# Reshaping a nanobody against the bacterial UPF0102 protein A3G31_01040

The surface this nanobody covered on the bacterial UPF0102 protein A3G31_01040 was made of one face of a helix, the loop and strand that follow it, and the chain's C-terminal tail. It mixed greasy side chains with positively charged lysines and arginines.

Target sequence: MEKRIELGKKGEDIACKFLEKNGYQIVERNYRNRAGEIDIIARDKDDIVFVEIKTKISKDFAQPELSVNPSKQRKIVKTALTYLIGKGIKRTGCRFDVIGITGEKEQRKIELIKNAFTTDGRYMY

Starting nanobody: QVQLVESGGGSVQAGGSLRLSCAASGKTSSIFAMGWFRQAPGKEREGVAALFVGFGVTYYADSVKGRFTVSLDNAKNTVYLQMNSLKPEDTALYYCAALKNFKIALNNAGDYDYWGQGTQVTVSA

Residues are numbered sequentially along each chain, without an antibody numbering scheme. All structures and binding outcomes here are computer predictions, based on how a model rated each interface, and none was measured.

At the start, the binder's CDR1 lay along the target's tail, CDR2 covered the helix from Arg74 to Ile85, and CDR3 reached the loop and strand from Lys90 to Phe96. A script chose the swaps, and each design was compared with the parent sequence, meaning the best one so far.

## Design 1: N101K and I104F

With N101K and I104F, both in CDR3, predicted affinity was higher. The binder's Ile104 had rested against target Leu84, Lys90 and Thr92. Phe104 kept those partners, added Leu81, Ile85, Ile89 and Arg91, and formed a backbone hydrogen bond with Thr92. The binder's Phe102 gave up target Leu81, while its Tyr59 reached Lys90 and its Leu106 reached Ile85.

Asn101 had only grazed the target, and Lys101 made no lasting contact. The likelier source of the gain was therefore the broad phenyl ring filling a greasy patch between helix and loop, though neither swap was tried alone. Both entered the parent sequence.

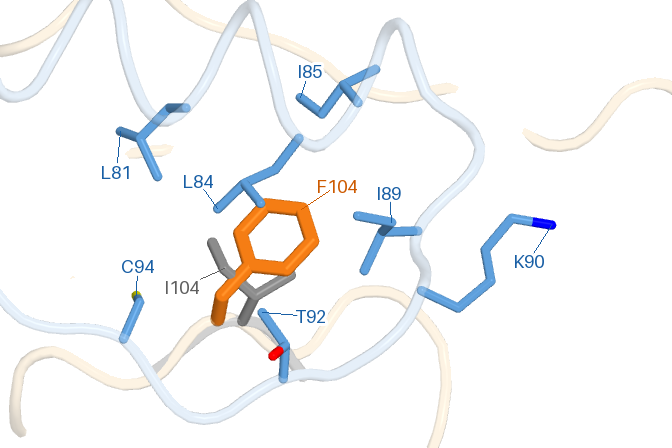
The I104F swap among target Leu81, Leu84, Ile85, Ile89 and Thr92, with the old side chain gray, the new one orange and target residues blue. Dashes in these pictures mark polar contacts in a single prediction; the text goes by what most predictions agree on, which may be fewer bonds.

## Design 2: V53L, G54T, Y59K and L106S

Combining V53L, G54T and Y59K in CDR2 with L106S in CDR3 greatly reduced predicted binding. The model could not place this nanobody reliably, so there were no new contacts to read. In the parent, Val53 had touched target Tyr123 and Met124, Gly54 had hydrogen-bonded to Arg74, and Tyr59 and Leu106 had both met Lys90. Putting a lysine beside that target lysine may have caused repulsion, but any of the swaps could have contributed. None was kept.

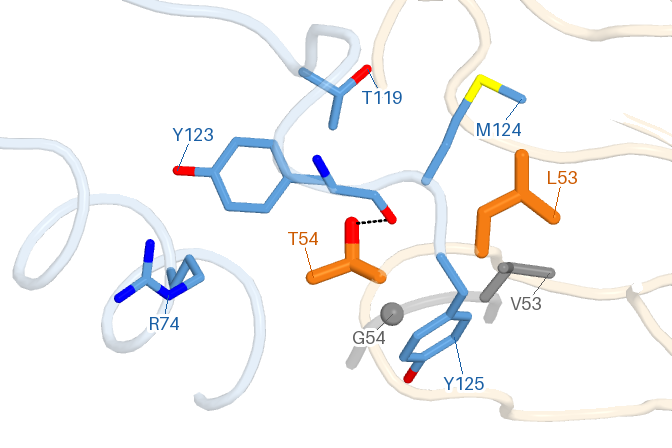
G54T and V53L near target Arg74, Tyr123, Met124 and Tyr125.

## Design 3: S29L, F55L, N107W and N108Y

The predicted effect of S29L, F55L, N107W and N108Y was strongly negative. In CDR2, Phe55 had spanned target Arg74, Val77, Lys78, Leu81, Thr119 and Tyr123, whereas Leu55 reached only Arg74 and Val77. Leucine is also hydrophobic, but it probably lacked the breadth to bridge helix and tail.

In CDR1, Leu29 had a looser hold on target Arg122 than serine had. The CDR3 aromatics Trp107 and Tyr108 leaned on target Lys90 and Arg91, evidently without making up the difference. The parent sequence stayed as it was.

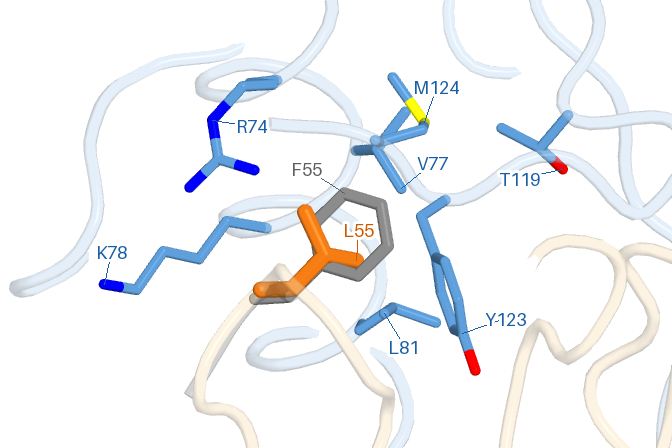
F55L beside target Arg74, Val77, Lys78, Leu81, Thr119 and Tyr123.

## Design 4: G54R, L106V and N107D

Predicted binding improved when G54R, L106V and N107D were made together. The binder's Arg54 retained glycine's backbone hydrogen bond to target Arg74 and extended to Met124 and Tyr125. In CDR3, Val106 lost leucine's contact with target Ile85 but preserved the backbone hydrogen bond with Lys90. Asn107 had merely brushed Lys90, and Asp107 formed a salt bridge with it.

An acid suits this positively charged loop, so that pairing may have helped, as may the added reach along the tail. All three swaps were carried forward.

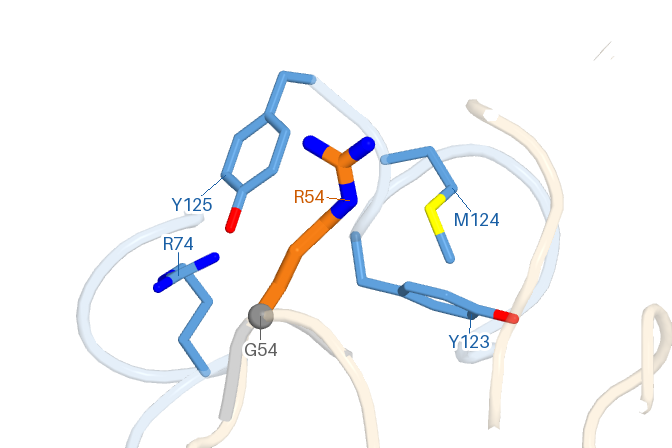
G54R alongside target Arg74, Tyr123, Met124 and Tyr125.

## Design 5: L99R and N108S

The CDR3 swaps L99R and N108S left predicted binding essentially unchanged. Neither leucine nor arginine at binder position 99 engaged the target consistently. Shortening Asn108 to serine loosened its contact with target Arg91, which suggested that this contact mattered little. The pair was not adopted.

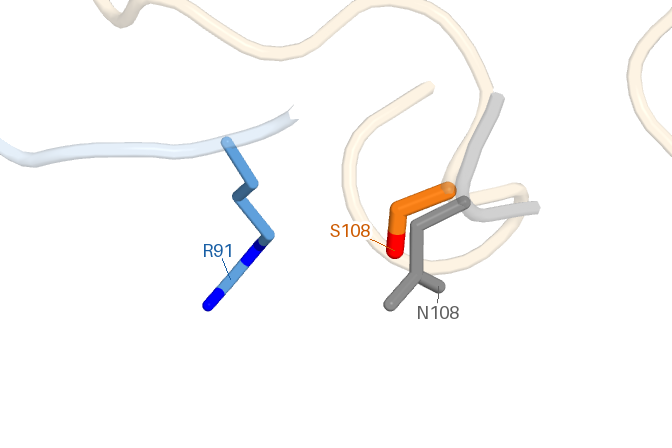
N108S next to target Arg91.

## Design 6: I31K, F32L, F52Y and F104Y

After I31K, F32L, F52Y and F104Y, predicted affinity was much lower. The binder's Tyr104 hydrogen-bonded to the target backbone at Thr92 and Gly93, but it lost phenylalanine's contacts with Leu81, Ile85, Ile89 and Arg91. Satisfying the new hydroxyl may have drawn the ring away from the greasy patch, and the neighboring backbone bond from Val106 to target Lys90 disappeared too.

In CDR1, Leu32 gave up the contacts Phe32 had made with target Leu81 and Tyr123, and Lys31 lost isoleucine's faint touch on the tail. Tyr52 met target Leu81 and Ile85 just as Phe52 had. With losses in two loops, the cause remained uncertain, and the design was dropped.

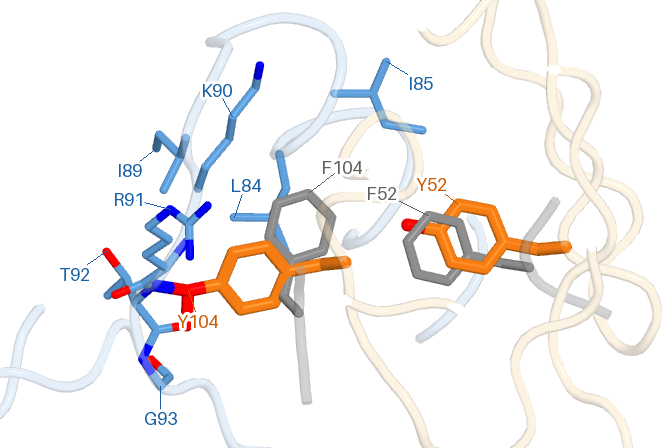
F104Y and F52Y with target Leu84, Ile85, Ile89, Thr92 and Gly93.

## Design 7: F55Y, F104I and V106L

As a set, F55Y, F104I and V106L were expected to hurt binding severely. The nanobody shifted on the target. Back at position 104, isoleucine touched target Leu84, Lys90, Thr92 and Cys94, but lost the helix residues Leu81 and Ile85 and the backbone bond to Thr92. Leu106 made no stable contact, and Asp107 slipped off target Lys90.

The binder's Tyr55 stayed on the helix, losing target Tyr123 but hydrogen-bonding to the backbone of Thr119. The damage thus appeared to center on CDR3, plausibly because the ring at 104 had helped seat that loop. The parent sequence was retained.

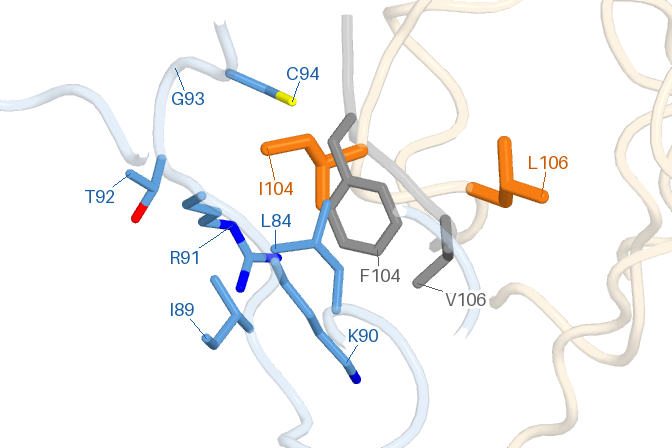
F104I and V106L near target Leu84, Ile89, Lys90, Thr92 and Cys94.

## Design 8: V57F, K100R and D107Q

Predicted binding fell sharply with V57F, K100R and D107Q, and no dependable complex emerged. The parent's Val57 had sat against target Lys78 and Leu81, where a bulky ring might have crowded the helix. Gln107 removed the charge that had paired with target Lys90, while Lys100 had only skimmed Tyr123. These possibilities could not be separated, and the swaps were discarded.

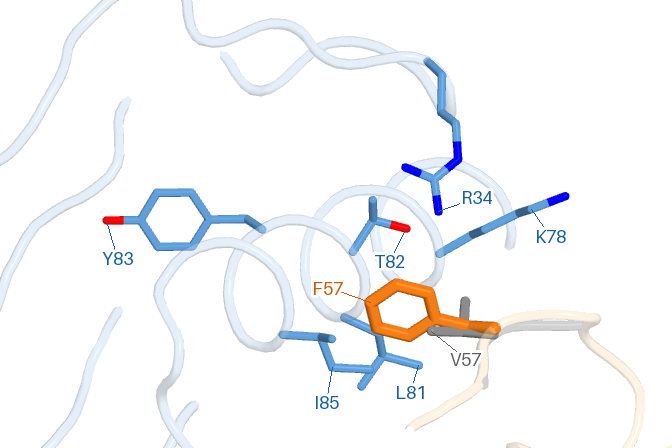
V57F laid onto the parent's pose, near target Lys78, Leu81, Thr82 and Ile85.

## Design 9: F32I, R54I, F104H and N108E

For F32I, R54I, F104H and N108E, the predicted effect was large and negative. The model found no convincing way to dock the design. Histidine is smaller and more polar than phenylalanine, so binder position 104 probably matched target Leu81, Leu84 and Ile89 less well. The design also replaced Phe32, which had touched target Leu81 and Tyr123, and Arg54, which had lain along the tail. Glu108 could in principle have paired with target Arg91, but no structure supported that. Nothing was carried forward.

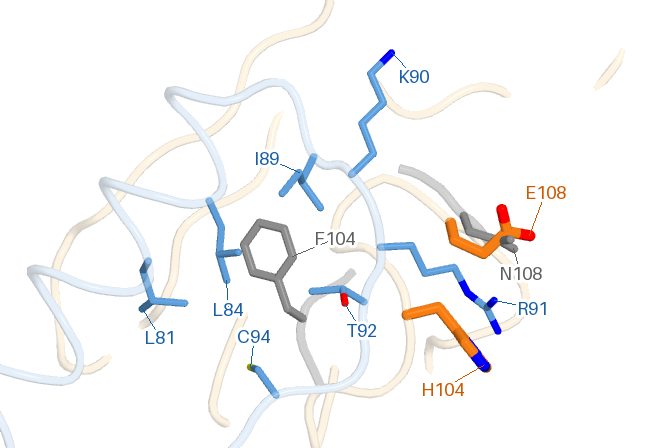
F104H and N108E placed on the parent's pose, with target Leu81, Leu84, Ile89 and Arg91.

## Design 10: S29W, F52L, K101R and D107W

Making S29W, F52L, K101R and D107W gave a far lower predicted affinity. Again the binding mode was uncertain. The parent's Phe52 had covered target Leu81 and Ile85, and its Asp107 had paired with Lys90, so this design removed both a ring from the helix and an acid from the basic loop. Ser29 and Lys101 had made little or no contact, leaving few clues about their replacements. The parent sequence stood.

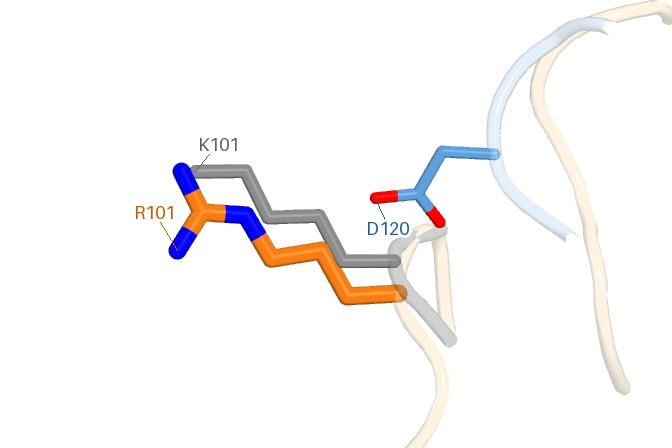
K101R overlaid on the parent's pose, near target Asp120.

## Design 11: A33L, F55Y, N108S and D111E

Together, A33L, F55Y, N108S and D111E were expected to help binding. The binder's Tyr55 kept the helix contacts with target Arg74, Val77, Lys78 and Leu81, and traded Tyr123 for Thr119. Glu111 preserved the salt bridge that Asp111 had made with target Arg91, while Ser108 touched that arginine only lightly. Position 33 stayed off the interface. Elsewhere, the binder's Tyr59 gained target Ile85, its Phe32 lost Leu81, and its Asp107 lost the salt bridge to Lys90.

These contacts did not clearly explain the gain. They did suggest that tyrosine fitted position 55, and that the trouble in design 7 had come from CDR3. All four swaps joined the parent sequence.

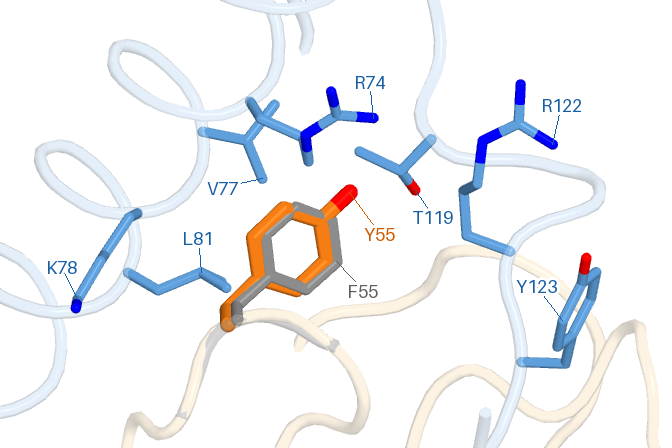
F55Y among target Arg74, Val77, Lys78, Leu81, Thr119 and Tyr123.

## Design 12: Y55I and V106T

With Y55I and V106T, predicted binding was heavily reduced. The binder's Ile55 still touched target Val77, Lys78 and Leu81, but no longer reached Arg74 or Thr119. Thr106 kept its backbone bond with target Lys90 and added a side-chain hydrogen bond to that residue's backbone. Asp107 regained its salt bridge, although Tyr59 left Lys90.

The extra polar bonds were not enough. As with leucine in design 3, an aliphatic side chain at 55 seemed unable to replace a broad ring. Neither swap was kept.

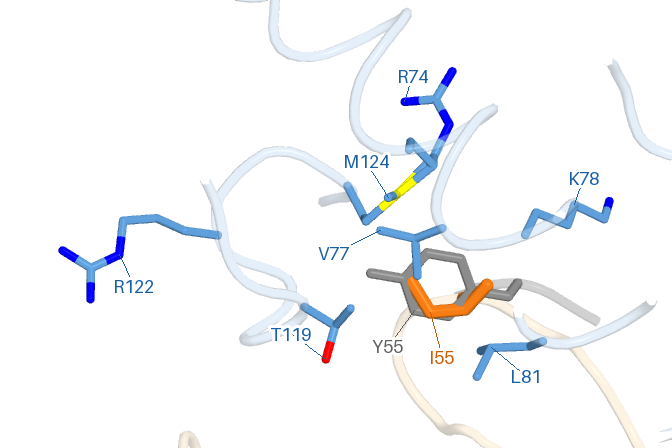
Y55I beside target Arg74, Val77, Lys78, Leu81 and Thr119.

## Design 13: R54S, Y55H, F102Y and D107P

The combination of R54S, Y55H, F102Y and D107P had a strongly negative predicted effect. No trustworthy pose was available to inspect. In the parent, Phe102 had nestled against target Cys94, Phe96 and Thr119, a largely nonpolar site where a hydroxyl might have been costly. His55 offered the helix a smaller, more polar ring, and Pro107 could have distorted CDR3 near target Lys90. Ser54 removed an arginine that had touched target Arg122 but also sat near the like-charged Arg74. The design was set aside.

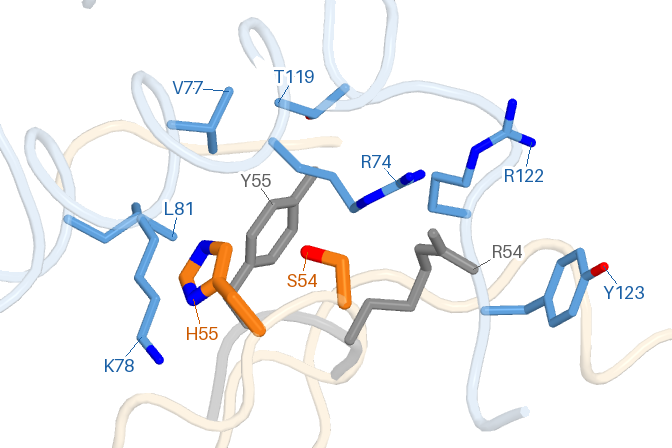
Y55H and R54S laid onto the parent's pose, with target Arg74, Val77, Lys78, Leu81 and Arg122.

## Design 14: S29N and S30N

In CDR1, S29N and S30N made no appreciable difference to predicted affinity. Ser29 had formed a backbone hydrogen bond with target Tyr123, and Ser30 had brushed Gly121 and Arg122. Neither asparagine held a persistent contact, so this edge of the interface apparently contributed little. The parent sequence kept its serines.

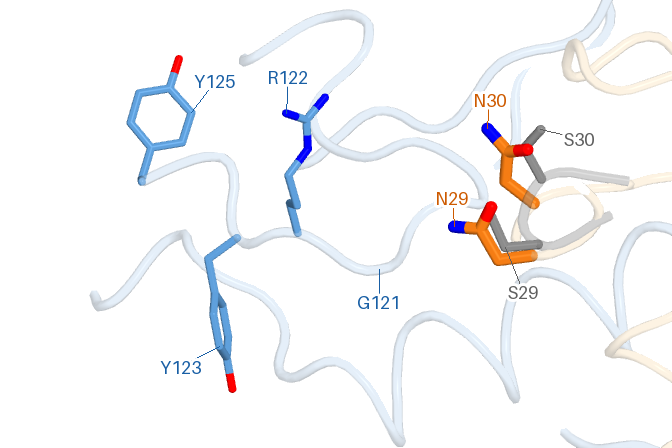
S29N and S30N by target Gly121, Arg122, Tyr123 and Tyr125.

## Design 15: Y55M, F104E and A105W

Predicted affinity was far lower for Y55M, F104E and A105W. The model could not settle on a complex. Met55 removed the ring spanning the target helix, and Glu104 put a charge where phenylalanine had met target leucines and isoleucines. Trp105 added bulk where alanine had just grazed target Lys90 and Arg91. Losing both rings was a plausible cause, and the swaps were rejected.

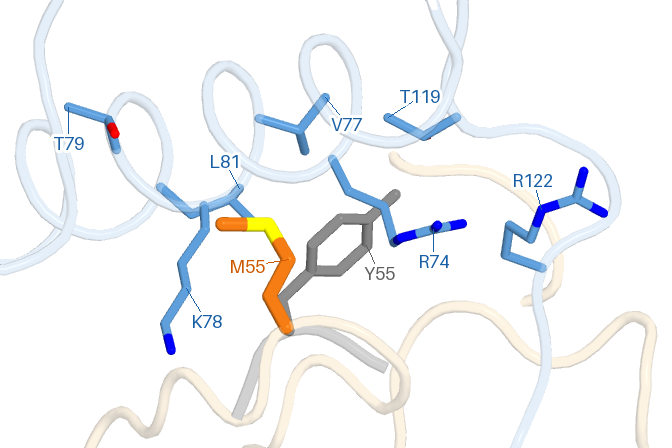
Y55M placed on the parent's pose, near target Arg74, Val77, Lys78, Leu81 and Thr119.

## The resulting nanobody

The best design overall was design 11, which carried A33L, G54R, F55Y, N101K, I104F, L106V, N107D, N108S and D111E. Its predicted binding was far better than that of the starting nanobody, and its interface was modelled with confidence.

Final sequence: QVQLVESGGGSVQAGGSLRLSCAASGKTSSIFLMGWFRQAPGKEREGVAALFVRYGVTYYADSVKGRFTVSLDNAKNTVYLQMNSLKPEDTALYYCAALKKFKFAVDSAGEYDYWGQGTQVTVSA

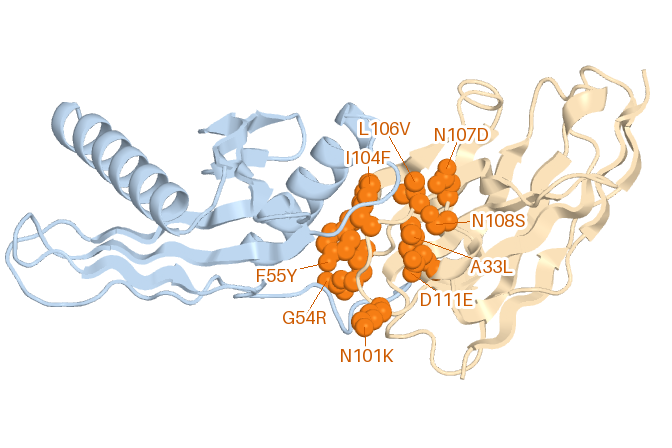
The whole final complex, with the target pale blue, the binder pale orange and the side chains that differ from the start as orange spheres.

## What this target wants from a binder

The predictions favored aromatic rings at two binder positions: phenylalanine at 104, among target Leu81, Leu84, Ile85 and Ile89, and tyrosine or phenylalanine at 55, across Arg74, Val77, Lys78 and Leu81. Around them, the best design retained Phe102 against target Cys94 and Phe96, with Phe52, Val57 and Tyr59 covering the helix.

Along the target's basic loop, the favored arrangement had backbone hydrogen bonds from binder 104 to Thr92 and from Val106 to Lys90. An acid at binder 111 paired with target Arg91, and Asp107 lay against Lys90, although its salt bridge came and went. Binder positions 29, 30, 99 and 108 tolerated the polar swaps of designs 5 and 14.

The predictions argued against aliphatic residues or histidine at 55, and against smaller or more polar side chains at 104, even when the design gained hydrogen bonds. Because swaps always came in groups, these preferences are inferences from recurring patterns.